Designing a nanobody against ClpS

The surface this nanobody covers on ClpS, the bacterial ATP-dependent Clp protease adapter protein, combines helices and loops, with nonpolar and aromatic side chains alongside charged ones. All structures and effects on binding described here are computed predictions rather than measurements.

Target sequence: MDPIRTRTAGFSAATIAPERTDAPEVEDRAGHDRGWNVVVWNDPVNLMSYVVLVFRRIFGYSEEKATRLMLEVHHEGRSIVSTAPREKAEIDCYTLHRYALWATIERA

Starting binder sequence: QVQLVESGGGLVQAGGSLRLSCAASGFTVSEYTMGWYRQAPGKQRELVAAIFLLGLAYYGDSVKGRFTISRGNAKNTVYLQMNSLSVEDTAVYYCARFNPTFGGFPSPEAYDYWGQGTQVTVSS

Folding the sequences together gives this model.
């Protein structure tokens, strides 16, 4: 057993996700209206029904909206699943990681 | 302190069944994604099944339809029911806890605690 492991850069797939340690730029007051995109990336262990349930749990989306976003992740390799102020986007991104999904945030 | 203890392995004839248990202490299994990995001699450790926070399960292609992962929250235990076993299922089976700060699912590096393993041997 090798309990000491470094974090990997994320899943290997058709779309290469960036490392989740990226530090988003701090917005000034004039800039925070743009918000931050929460982006979910496709991974090779894709469980479509699970992704739909997670989107509904985290964001309160309808099954129809959650399914459309999941299909976008699957077919396009990524999807912007939410846009929010920085603190909420960071919380949502961490929550997605807890559910074993790969997610990042980026300036809208 | 976190500990995972696997049990339920043994010798079984092809076509038979076994149920593995992973008793956890030091944390609540329903608060983590939990996985079963296996390692056959000379091969890399491979993900067999995982149970996610919402209770949905992942299965490797070679075990879909034959294996079922579940958890008993009252006993803080993760189970792997293995049916229709074949010689290709012979391996040491490990239970592991997912930690997203270590890496991404399903990489073995994304798991922060591992059990010592239980041997499953399937005879023809």
């Amino acid at each position: 057993m090798d309990p000491i492991r470094t974090r990997t850069a994320g899943f290997s797939a058709a779309t290469i996700a960036p490392e989740r340690t990226d530090a988003p730029e701090v917005e000034d007051r004039a800039g925070h209206d743009r918000g931050w995109n929460v982006v979910v990336w496709n991974d090779p262990v894709n469980l479509m029904s699970y992704v739909v349930l997670v989107f509904r749990r985290i964001f309160g989306y309808s099954e129809e909206k959650a399914t459309r976003l999941m299909l976008e992740v699957h077919h396009e390799g990524r999807s912007i699943v939410s846009t929010a102020p920085r603190e909420k986007a960071e919380i949502d991104c961490y929550t997605l990681h807890r559910y074993a999904l790969w997610a990042t945030i980026e300036r809208a | 302190q976190v500990q995972l203890v696997e049990s339920g392995g043994g010798l079984v004839q092809a076509g038979g069944s076994l149920r593995l248990s992973c008793a956890a202490s030091g944390f609540t299994v329903s608060e983590y994604t939990m996985g079963w990995y296996r390692q056959a001699p000379g091969k890399q450790r491979e993900l067999v099944a995982a149970i996610f926070l919402l209770g949905l399960a992942y299965y490797g292609d070679s075990v879909k339809g034959r294996f079922t992962i579940s958890r008993g929250n009252a006993k803080n235990t993760v189970y792997l029911q293995m049916n229709s076993l074949s010689v290709e299922d012979t391996a040491v089976y490990y239970c592991a806890r997912f930690n997203p700060t270590f890496g991404g699912f399903p990489s073995p590096e994304a798991y922060d605690y591992w059990g010592q393993g239980t041997q499953v041997t399937v005879s023809s």

Numbering is sequential along each chain, not by an antibody scheme. Initially, the binder's CDR2 loop sets F52, L53, L54 and L56 against a patch that includes target Y50 and Y99. In CDR3, F98, P100, F105 and P106 together cover target V45, H97 and A100. Each design is made from, and compared with, the best so far, called the working design.

1. F52I, L56V and A57V in CDR2 are predicted to render the binder less potent at binding the target. Beforehand, binder F52 rests on target L47, Y50 and A100, binder L56 meets target Y50 and L53, and binder A57 has no steady partner. The variant cannot be placed reliably, and no single mutation can be blamed.

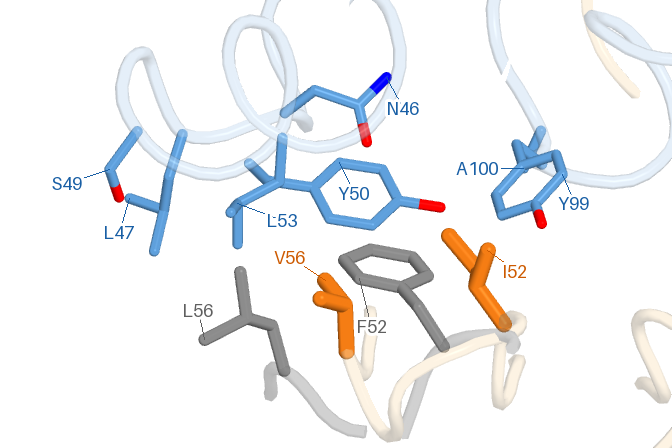
F52I and L56V near target L47, Y50 and L53, with old side chains gray, new ones orange and target residues blue. The close-ups each come from a single predicted structure, whose polar contacts are dashed; a bond that most other predictions lack is treated as absent in the text.

2. Once F52T and F102Y are introduced, the nanobody becomes a weaker binder in the prediction. No trustworthy complex emerges. Small, polar threonine may replace the ring against target L47, Y50 and A100 poorly, although CDR3 position 102, which grazes target R20, changes too.

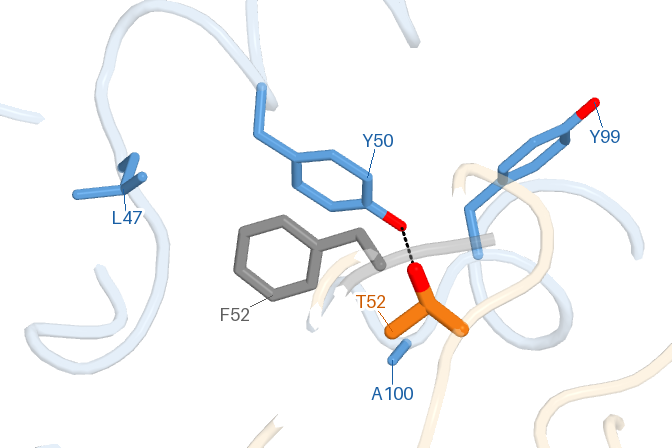
F52T beside target L47, Y50, Y99 and A100.

3. The P100N variant's modelled grip on the target is looser than before. The CDR3 proline lies against target H97, whereas asparagine leaves the binder's position uncertain. Proline restricts the backbone and offers a nonpolar ring, and either property may matter here.

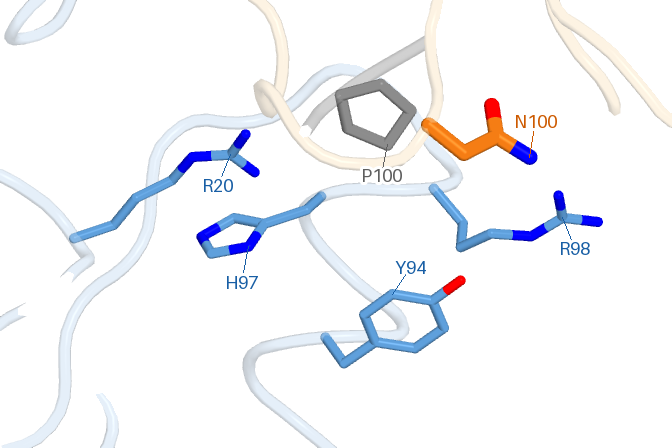
P100N, overlaid on the earlier pose, near target Y94, H97 and R98.

4. For F98K, F102R and P106G in CDR3, the predicted consequence is a gain in complex formation. Binder K98 keeps the contact with target A100 and adds a hydrogen bond to the target's H97 backbone, as suits a long side chain tipped with a donor. Binder position 102 moves its faint contact from target R20 to H97, and G106 only brushes target D43 and V45, where proline sat against V45. The binder shifts, and its P100 leaves target H97. Credit cannot be divided, and all three mutations enter the working design.

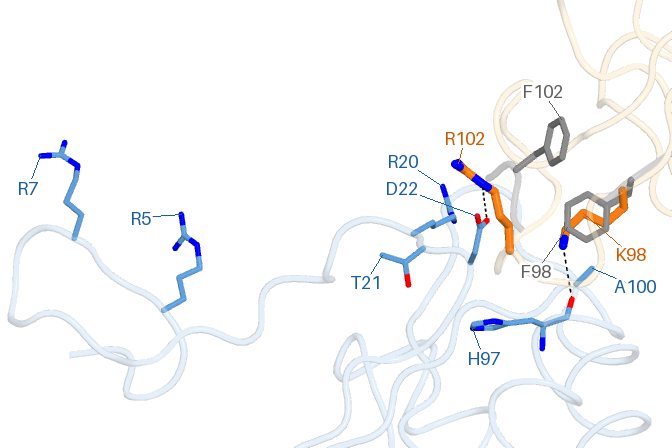
F98K and F102R with target R20, H97 and A100.

5. F52L renders the binder far more potent at binding the target, according to the model. Phenylalanine spans target L47, Y50 and A100, while leucine rests on Y50 alone, and binder L53 also loses target R98. The contacts do not explain the gain, though a smaller, flexible nonpolar side chain may simply fit better. F52L is carried forward.

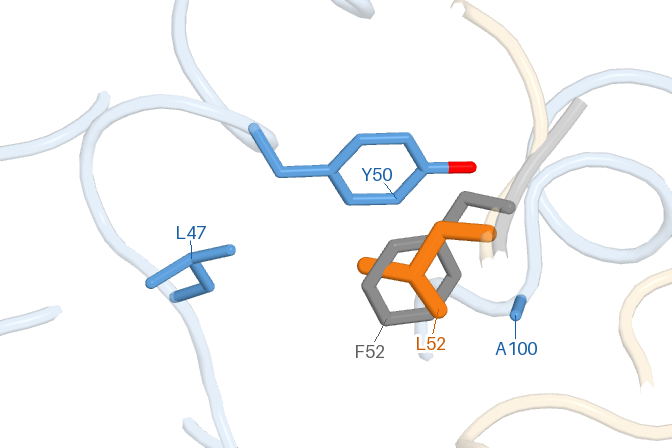
F52L among target L47, Y50 and A100.

6. With T101V in CDR3, the nanobody is expected to bind neither more tightly nor more weakly. Its backbone hydrogen bond, now to target H97, persists, plausibly because it needs no particular side chain. Valine adds contact with target Y94 and binder L53 regains target R98, without evident benefit. The working design keeps threonine.

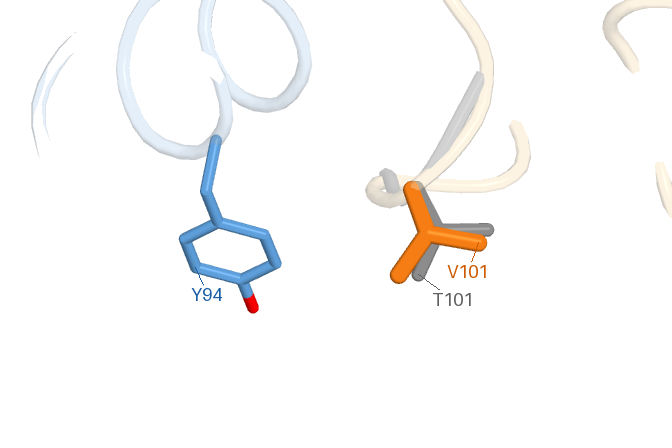
T101V next to target Y94.

7. The L54V, R102D and G106H variant's predicted grip is far looser. Binder L54 nestles among target Y50, L53, V54 and Y99, whereas binder R102 and G106 merely skim the surface. Shortening the leucine could undo that packing, but with three mutations and no dependable structure, this remains an inference.

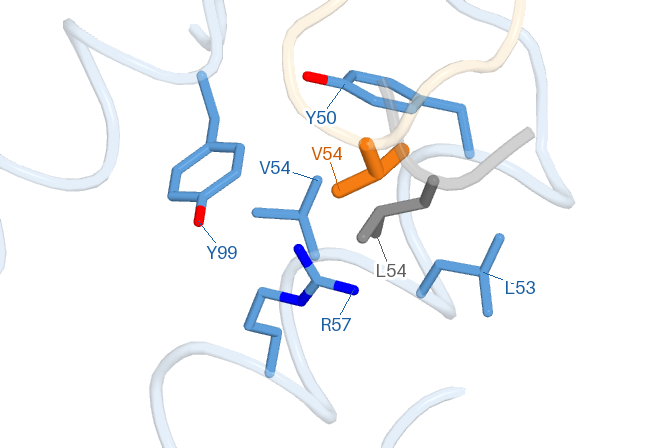
L54V among target Y50, L53, V54, R57 and Y99.

8. L54I, G104R and F105I bring a large computed loss in complex formation. Besides altering binder L54, they replace G104, whose backbone bonds to that of target A100, and F105, which covers target V45 and A100. The new contacts are unresolved. Isoleucine's branching near the backbone or arginine's bulk could each be disruptive.

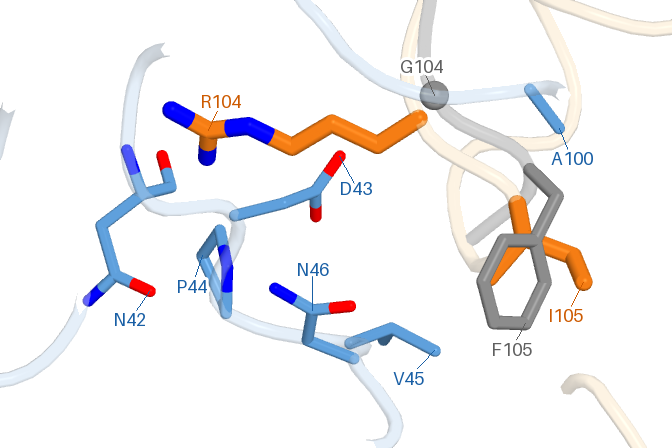
G104R and F105I, overlaid on the earlier pose, near target D43, V45 and A100.

9. P100E leaves the binder's predicted potency about the same. Proline now lies against target R98 and shares a backbone hydrogen bond with it. Glutamate keeps the packing but has a salt bridge to that arginine in place of the backbone bond, perhaps an even trade. The mutation is not retained.

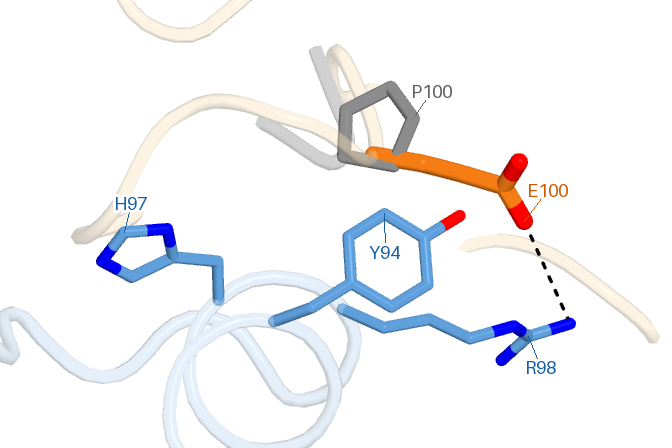
P100E beside target Y94, H97 and R98.

10. Once P100Y, R102Y and F105R are introduced, the nanobody is predicted to become a far weaker binder, with no credible placement. The mutations put at risk both binder P100's hold on target R98 and binder F105's on target V45 and A100. Charged arginine seems ill suited to that nonpolar pair, but its effect is not isolated.

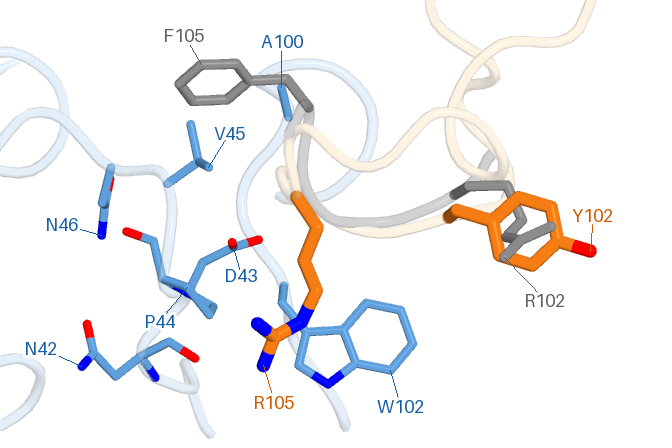
F105R and R102Y, overlaid on the earlier pose, near target V45, A100 and W102.

11. The L52V, R102T and G103W variant's computed grip is far looser than before. In the working design, L52 meets target Y50, and G103 lightly touches target H97, L101 and W102. Tryptophan may not fit where glycine does, and valine shortens the reach toward Y50, but the variant's structure is too uncertain to tell.

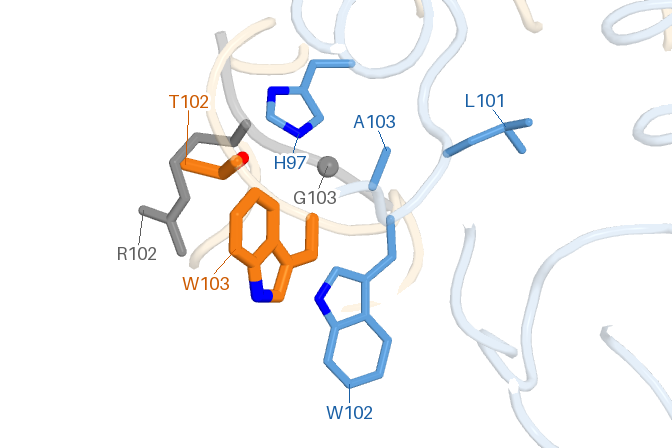
G103W and R102T near target H97, L101, W102 and A103.

12. L56G makes essentially no difference to predicted complex formation. Leucine leans on target Y50 and L53, while glycine scarcely reaches Y50, and binder L53 picks up target R98. The side chain at binder position 56 thus appears dispensable despite its contacts. The working design is unchanged.

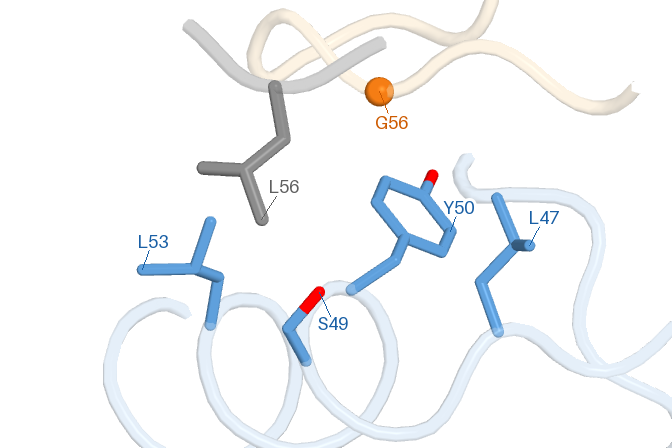
L56G beside target L47, S49, Y50 and L53.

13. L52V alone renders the binder less potent in the model. Both residues contact target Y50, so leucine's length and shape probably give a better fit. The loss is smaller than in design 11, suggesting that R102T, G103W or both add harm there.

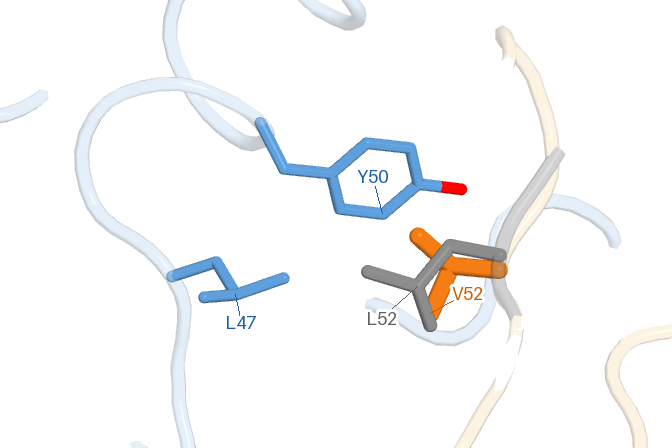
L52V with target L47 and Y50.

14. With L56V, T101V and R102F, the nanobody becomes neither a tighter nor a weaker predicted binder. Binder V56 keeps target Y50 but loses target L53, binder V101 preserves the backbone bond to target H97, and binder F102 trades a glancing touch on H97 for packing against target T6. Binder P100 loses its backbone bond to target R98. These changes may cancel out, and the design is set aside.

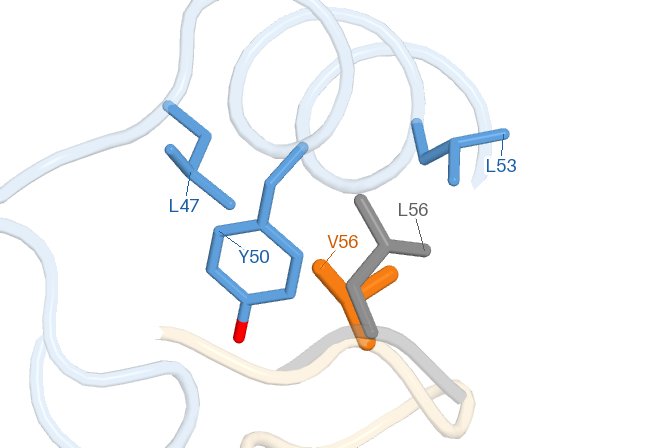
L56V near target L47, Y50 and L53, with the old binder overlaid on the new pose.

15. The T33V and L56V variant's modelled grip is tighter than before. In CDR1, threonine grazes target A100, and valine grazes both R98 and A100. Binder V56 again keeps only target Y50, which binder L54 now loses. The contacts offer no clear explanation. A less polar residue at 33 may help, but it is never tested alone. Both mutations join the working design.

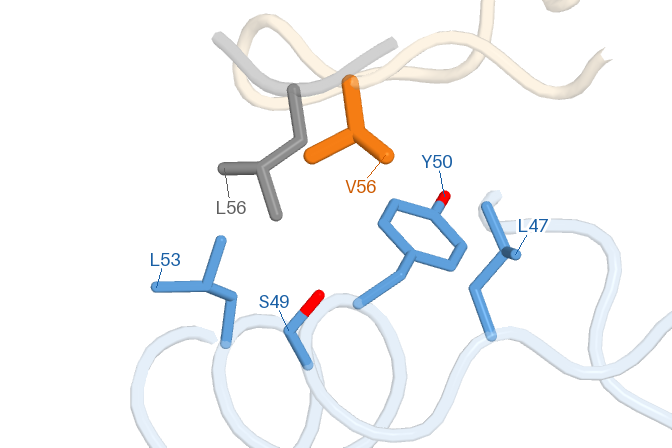
L56V beside target L47, S49, Y50 and L53.

16. For G104D, the expected effect on complex formation is negligible. Glycine's backbone bond to target A100 gives way to faint contacts with target D43 and A100. Meanwhile binder G103 gains a backbone bond to target W102, and binder L53 replaces P100 in packing against target R98. The loop seems to compensate, and the working design keeps glycine.

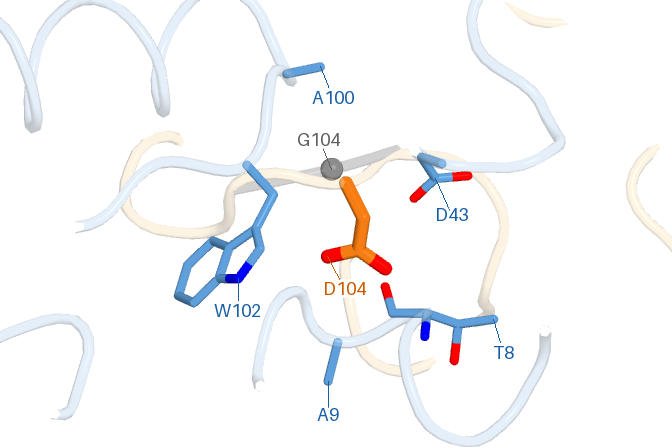
G104D near target D43, A100 and W102.

17. L53T and G103S are predicted to render the binder far less potent. Binder T53 stays against target Y99 and adds a hydrogen bond to target Y50. Binder S103, replacing a lightly touching glycine, presses on target W102 and bonds to target H97 and the A103 backbone. Binder G104's backbone bond moves from target A100 to L101. Extra hydrogen bonds need not help: burying polar groups costs their bonds to water, and the loop may be displaced.

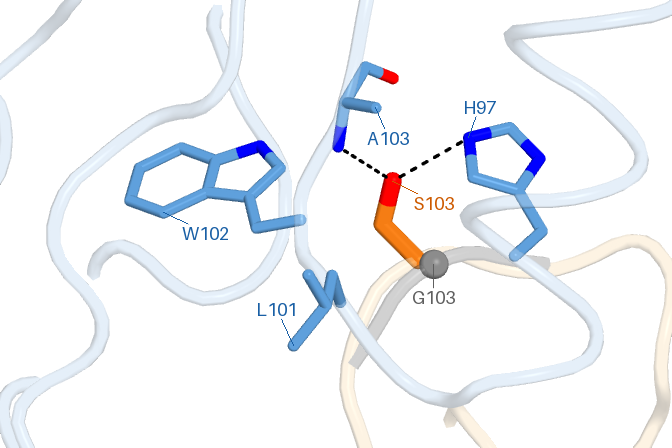
G103S near target H97, L101, W102 and A103, with the old binder overlaid on the new pose.

18. Once R102Y and F105L are introduced, the nanobody is computed to be a weaker binder. Its position 102 still only skims target H97. Binder L105 retains target V45 and A100 and adds a backbone hydrogen bond to target D43, while binder V33 settles against A100. These contacts do not account for the loss, though leucine may cover the patch less well than a ring.

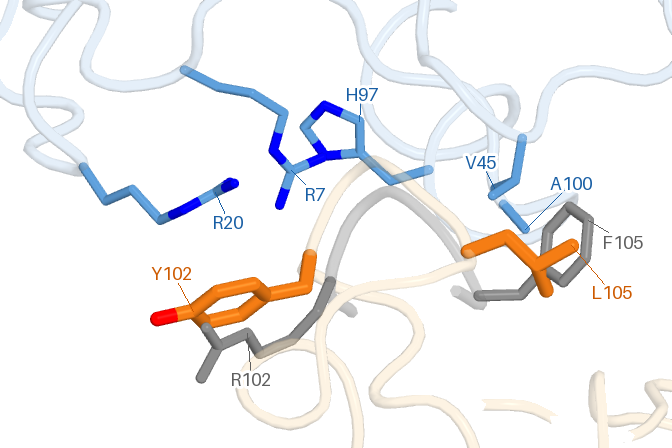
F105L and R102Y with target V45, H97 and A100.

The best overall is design 15, which carries T33V, F52L, L56V, F98K, F102R and P106G. Its interface is modelled with confidence, and it is predicted to bind far better than the start.

Final binder sequence: QVQLVESGGGLVQAGGSLRLSCAASGFTVSEYVMGWYRQAPGKQRELVAAILLLGVAYYGDSVKGRFTISRGNAKNTVYLQMNSLSVEDTAVYYCARKNPTRGGFGSPEAYDYWGQGTQVTVSS

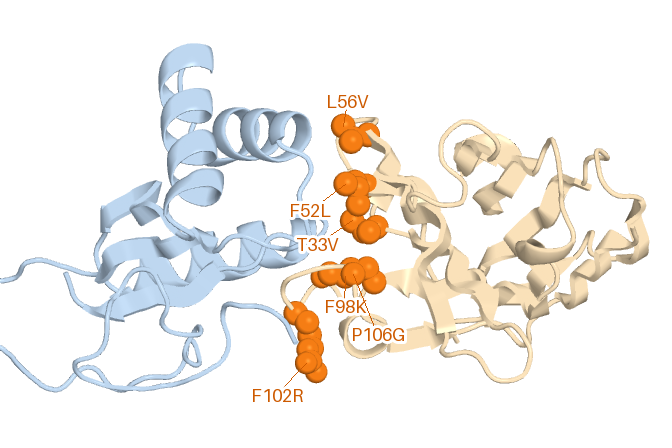
The final complex, with the target pale blue, the binder pale orange and side chains that differ from the start as orange spheres.

Against the target's helices, the predictions favor a nonpolar CDR2. The clearest preference is at binder position 52, where leucine on target Y50 outperforms both phenylalanine and valine. Binder L53 rests on target Y99, binder L54 on target L53, V54, R57 and Y99, and binder Y58 on the loop bearing target V45 and L47. Binder position 56 tolerates smaller residues, and valine there is favored together with V33.

In CDR3, the favored arrangement has K98 and the T101 backbone bonding to target H97, P100 against target R98, the G104 backbone bonding to target A100, and the F105 ring over target V45 and A100. Binder mutations P100E, T101V and G104D are each tolerated without gain, whereas P100N is disfavored in the starting design. Every design that replaces binder L53, L54, G103 or F105 loses predicted affinity, although always alongside other mutations. The predictions therefore favor keeping those leucines and that ring, avoiding bulk at 103, and valuing nonpolar fit above additional hydrogen bonds.